# Lecture Notes: Editing a Minibinder Side Chain by Side Chain

The target is a cyclic nucleotide-binding domain-containing protein from Bacteria.

Target sequence: MSMAMDINTALQNNYLMQGLNVAQISMIAQIASNQEFNGGDTLVRQFAKDADLMIVLEGTAKIKGFSGEEIAQAGPGSVIGEMSLIDDKPRSATVTAAGNVKVASIPHNDLWALMNNEPEIAKVILLNISRILTARLRAANVALDSVVKID

Starting binder sequence: SERDEIRELIEDAIEEMKDKFGDRAEDLYNFFEDTDDPDDALATLLIAQLYIMAEKGISSESLNQFISVVRNFIKDNPELSAILDDFVEDLQ

All structures here are models, and every effect was computed, not measured, by comparing how a structure prediction model rated the interfaces.

## I to F at position 6, with K to R at position 56

The parent sequence was the starting design. Its I6, on helix 1, only grazed the target's L127, and its K56, on helix 3, only grazed the target's L137. The double mutant is predicted to be deleterious. Both new side chains made fuller contact, F6 with L127 and R56 with L137, so the contacts do not explain the loss. Nor can it be assigned to either edit. The parent sequence stayed as it was.

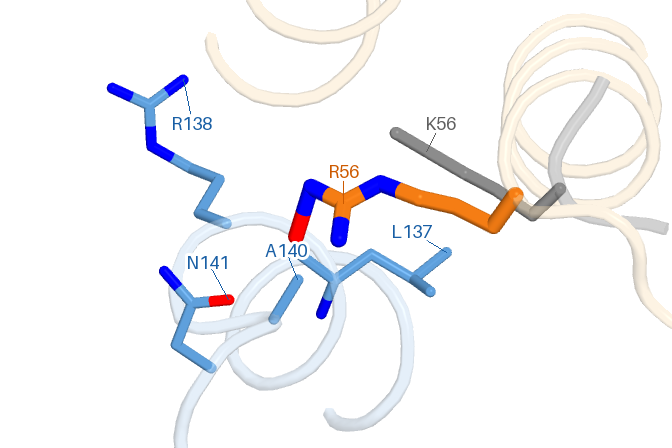
K56R in close-up with target residues L137, R138, A140 and N141; the old side chain is gray, the new one orange and the target blue. Each close-up shows one of several predicted models, with close polar atoms joined by dashes; the description keeps to bonds found in a majority of the models.

## Q to L at position 49

Binder residue Q49, on helix 3, rested against the target's S130 and hydrogen-bonded to its T134. This edit is predicted to be neutral. L49 kept the S130 contact but could not keep the hydrogen bond. Elsewhere, binder residues M53 and S62 gained contact with the target's I86, while V69 lost N116 and L126. Perhaps leucine's greasy surface made up for the lost polar bond. The parent sequence was kept.

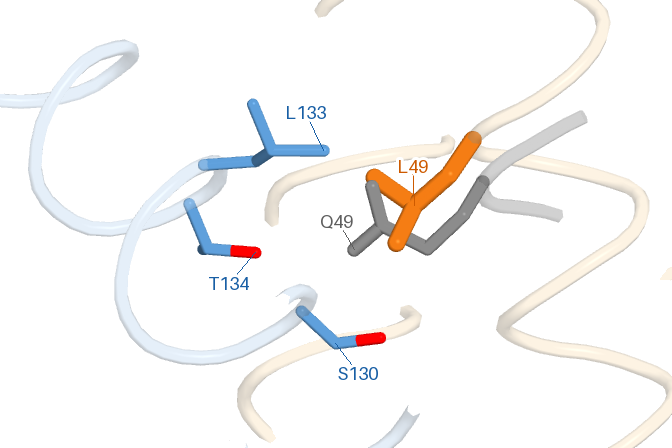
Q49L in close-up, with target residues S130, L133 and T134.

## L to I at position 45

L45 sits on helix 3 of the binder, where it pressed against the target's S130. The mutant is much less likely to bind, by the model. I45 was left with only a marginal touch on S130. Isoleucine is as hydrophobic as leucine and has the same number of atoms, so the likely culprit is its shape, which branches closer to the backbone. The parent sequence did not change.

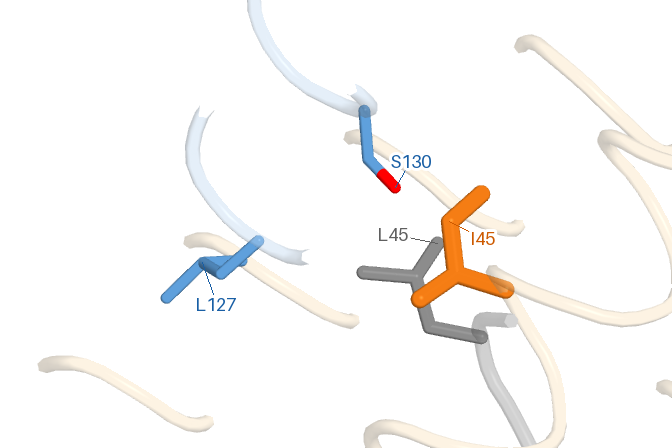
L45I in close-up, with target residues L127 and S130.

## L to I at position 45, with I to M at position 52

Here the same L45 edit was joined by one at I52, another helix 3 residue of the binder, which lay against the target's L137. By the model, this mutant too is far less likely to bind than the parent sequence, which was retained. M52 held on to L137, while I45 again all but lost S130. Since the position 45 edit alone was strongly deleterious, it probably accounts for much of the drop; what M52 added cannot be told.

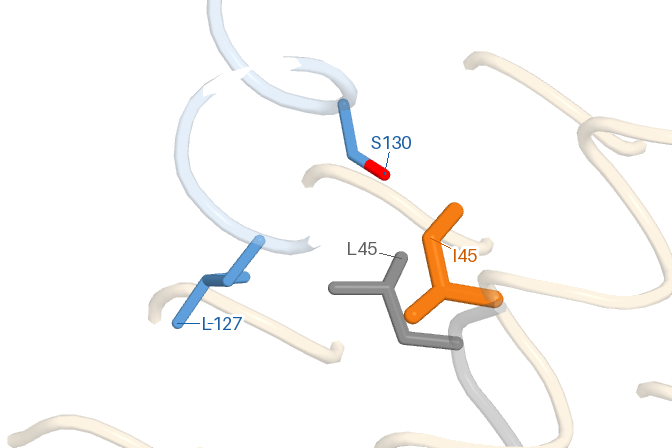
L45I in close-up, with target residues L127 and S130.

## L to F at position 45, with K to R at position 56

In the parent sequence, L45 touched the target's S130 and K56 only skimmed L137. Swapping both is predicted to be deleterious. F45 kept S130 and added the target's L127, and R56 made firmer contact with L137. More contact did not mean a better prediction. F45 may have been too bulky for its site, but R56 came along with it, so the cause stays open. Neither edit was carried forward.

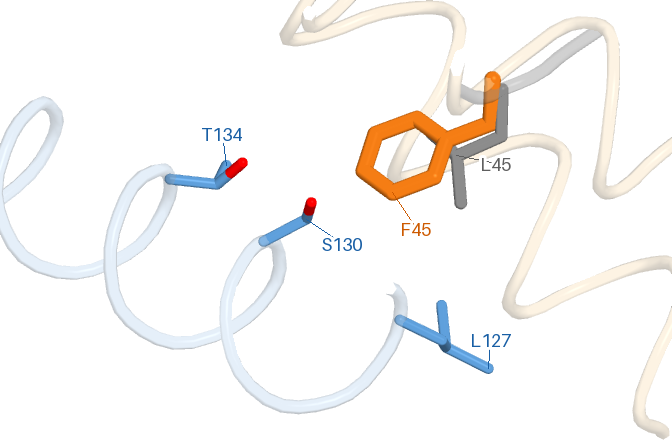
L45F in close-up, with target residues L127, S130 and T134.

## S to T at position 62, with F to D at position 66

Both residues belong to helix 4 of the binder. S62 lightly touched the target's I86 and D88, while F66 lay against W112 and L126. The model rates this mutant far less likely to bind, and it gave no dependable placement from which to read new contacts. A likely reason is the negative charge of D66, set where an aromatic ring had met hydrophobic target residues, though T62 was changed too. The parent sequence stood.

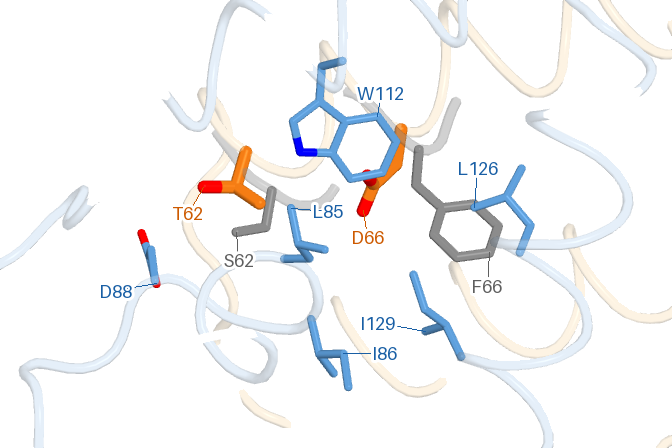
F66D and S62T in close-up, with target residues L85, I86, D88, W112, L126 and I129.

## V to N at position 69

On helix 4, the binder's V69 nestled among W112, M115, N116 and L126 of the target. The mutant is less likely to bind, by the model. N69 kept only W112. Nearby, binder residue Q65 lost W112, F66 lost L126 and S68 lost its hydrogen bond to N116; new hydrogen bonds from Q49 to S130 and a contact from F73 to L126 did not compensate. Asparagine's polar side chain probably suits this largely hydrophobic patch poorly. V69 was retained.

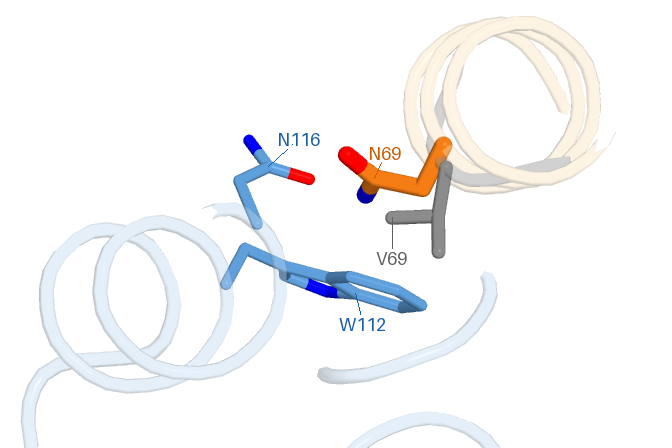
V69N in close-up, with the old binder laid onto the new pose and target residues W112 and N116.

## K to H at position 56

This edit changed K56 alone, the helix 3 residue that brushed the target's L137. It is predicted to be beneficial, and H56 became part of the parent sequence. The new side chain settled against L137. Contact alone cannot be the reason, because R56 touched L137 as well in two mutants that fared worse. Histidine is mostly uncharged at neutral pH, so the gain may come from removing a positive charge near the target's own R138.

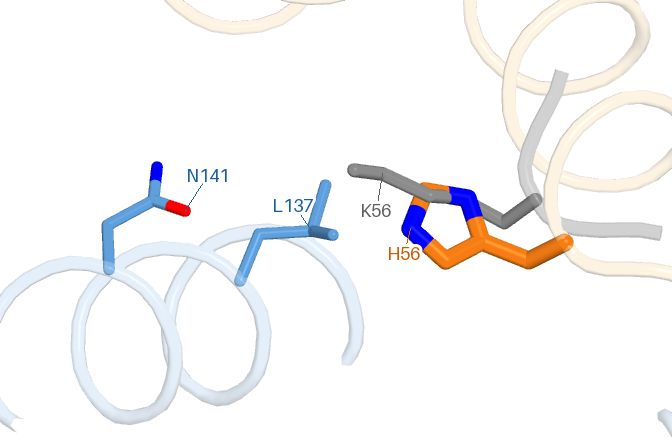
K56H in close-up, with target residues L137 and N141.

## F to Y at position 21

F21 lies in a loop of the binder and had no steady contact with the target. The edit is predicted to be neutral. Y21 made no steady contact either, which fits an added hydroxyl group that sits away from the interface. The model did shift a little elsewhere: binder residue E16 picked up the target's L137 as H56 let it go. F21 remained in the parent sequence.

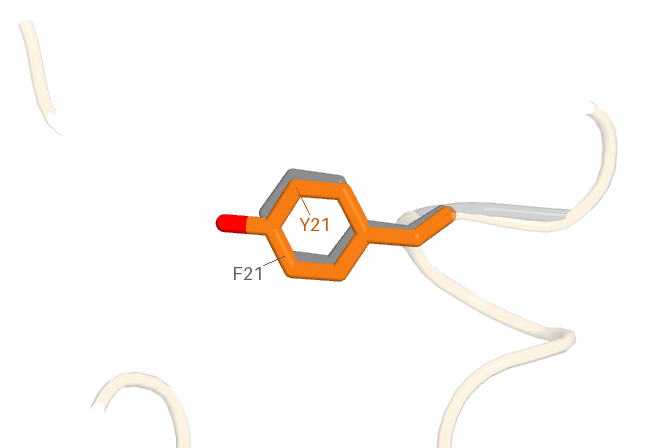
F21Y in close-up; no target residue is close enough to be drawn.

## L to A at position 9, with L to V at position 45

L9, on helix 1 of the binder, covered the target's R131 and T134, and L45, on helix 3, covered S130. With both trimmed, the mutant is much less likely to bind, by the model, and its placement was too uncertain to give new contacts. Both edits remove hydrophobic bulk, which may have weakened the predicted packing, but their shares cannot be separated. The parent sequence kept both leucines.

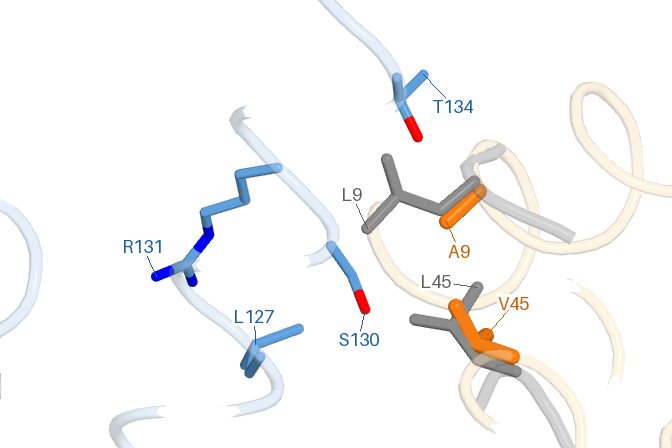
L9A and L45V in close-up, laid onto the earlier design's pose, with target residues L127, S130, R131 and T134.

## D to H at position 39

Binder residue D39, on helix 3, formed a salt bridge with the target's K123. Its replacement is predicted to be strongly deleterious, and the mutant had no reliable placement. Histidine lacks aspartate's negative charge and so cannot offer the same partner to a lysine, which probably explains the result. D39 was kept.

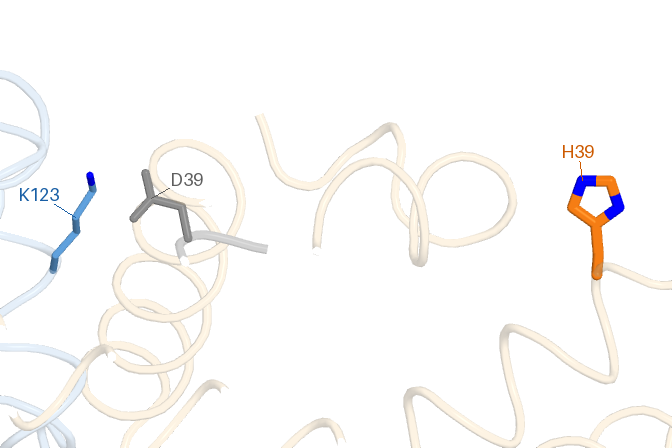
D39H in close-up, laid onto the earlier design's pose, with target residue K123.

## E to S at position 16, with S to K at position 59

E16, on helix 1 of the binder, hydrogen-bonded to the target's N141; S59, in a loop, hydrogen-bonded to D88. The double mutant is less likely to bind, by the model. S16 only skimmed L137, and H56 lost its contact there. K59 rested against D88 but also came near the target's K49, a like charge that may have offset the attraction. Which edit did more harm is unknown, and the parent sequence carried on with neither.

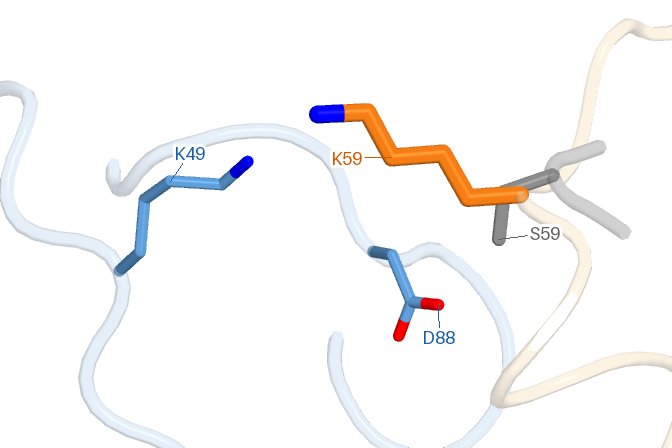
S59K in close-up, with target residues K49 and D88.

## L to V at position 46, with Q to K at position 65

The binder's L46, on helix 3, leaned on the target's L126. Q65, on helix 4, hydrogen-bonded to N109 and W112 and lay against W112. Together the edits are predicted to be beneficial, and both joined the parent sequence. V46 kept L126; K65 kept the N109 bond and the W112 contact, but not the W112 bond. Elsewhere, binder residues E16, F66 and F73 gained contact with L137, I129 and L126, while H56 lost L137. The contacts do not show which edit helped.

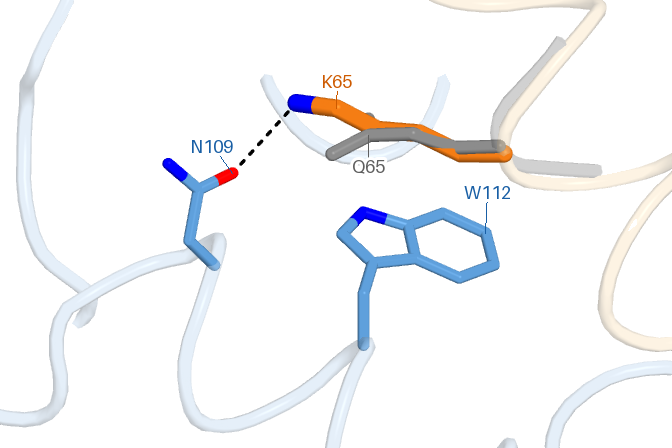
Q65K in close-up, with target residues N109 and W112.

## S to I at position 62

S62, on helix 4, now hydrogen-bonded to the target's D88. Changing it is predicted to be neutral. I62 gave up that bond and spread over I86, D87 and D88. A hydrophobic gain against I86 may have balanced the polar loss beside two acidic residues. S62 stayed in the parent sequence.

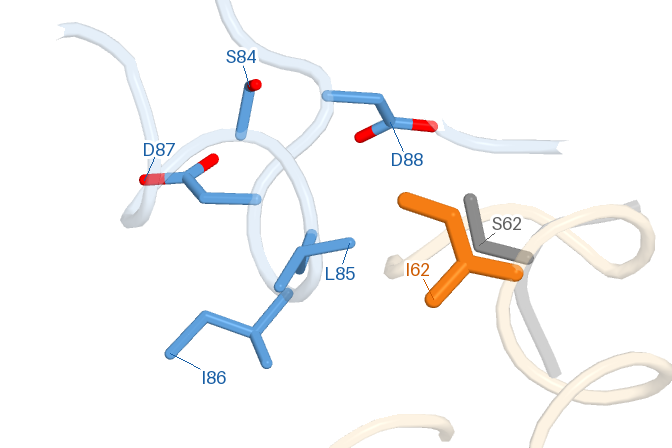
S62I in close-up, with target residues S84, L85, I86, D87 and D88.

## H to W at position 56

In this parent sequence, H56 made only a glancing contact with the target's K89. The mutant is about as likely to bind, by the model. W56 reached R136 and L137, and binder residue Q49 gained a hydrogen bond to S130, yet the added contact brought no predicted advantage. Like histidine, tryptophan adds no full positive charge here, which may be why it was tolerated. H56 was retained.

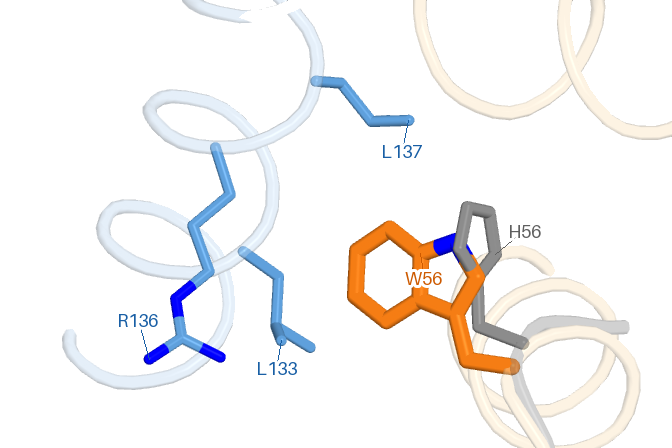
H56W in close-up, with target residues L133, R136 and L137.

## D to E at position 12, with Q to L at position 49

D12, on helix 1 of the binder, touched the target's T134 and formed a salt bridge with R138. Q49 touched S130 and L133 and hydrogen-bonded to T134. The pair of edits is predicted to be neutral. E12 preserved the salt bridge, as its matching charge would suggest, and L49 kept its contacts but not its hydrogen bond. Binder residue I52 also gained L137. The parent sequence was left unchanged.

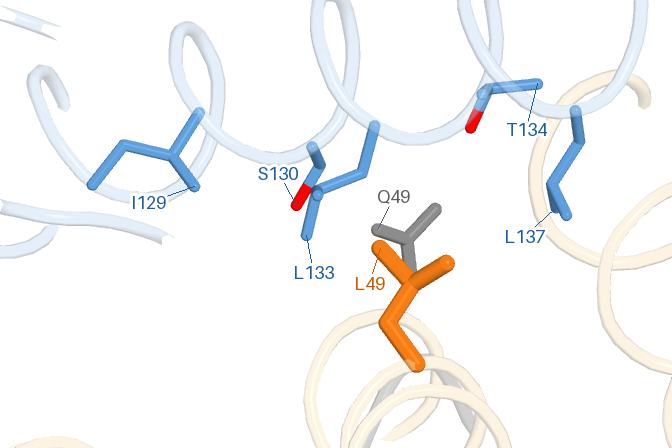
Q49L in close-up, with target residues I129, S130, L133, T134 and L137.

## The final design

The best design was the parent sequence carrying K to H at position 56, L to V at position 46 and Q to K at position 65. By the model, it is far more likely to bind than the starting design.

Final binder sequence: SERDEIRELIEDAIEEMKDKFGDRAEDLYNFFEDTDDPDDALATLVIAQLYIMAEHGISSESLNKFISVVRNFIKDNPELSAILDDFVEDLQ

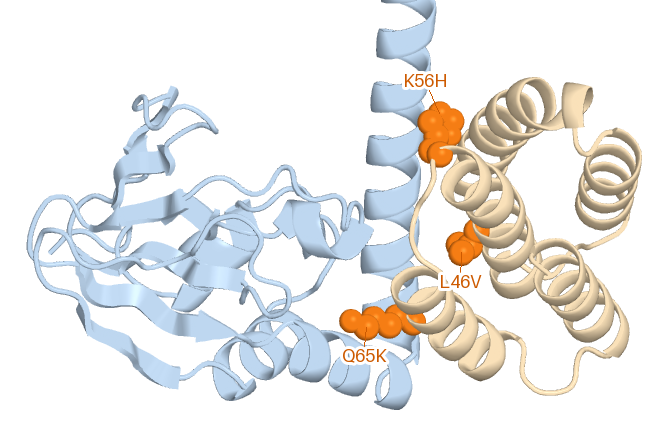
The whole final complex, with the target pale blue, the binder pale orange and the side chains that differ from the start shown as orange spheres.

## What this target wants from a binder

The predictions favor a hydrophobic core with charged partners around it. Position 45 wants leucine: isoleucine alone was strongly deleterious, and phenylalanine and valine fared badly in company with other edits. Position 69 wants a hydrophobic side chain such as valine, facing W112 and M115 of the target. Leucine at 9 and phenylalanine at 66 look worth keeping, though neither was tested alone.

Position 39 needs a negative charge for the target's K123. At position 12, either acid seems to serve opposite R138. Position 56 favored histidine over lysine and accepted tryptophan; arginine appeared only in losing pairs. Valine at 46 and lysine at 65 are favored as a pair.

Positions 49 and 62 tolerated both polar and hydrophobic side chains. What to avoid, on these predictions, is a polar residue at 69, the loss of the acid at 39, and the assumption that more contact means better binding. More doubtfully, since each was tested only in a pair, the same caution covers an acid at 66 and a lysine at 59, near the target's K49.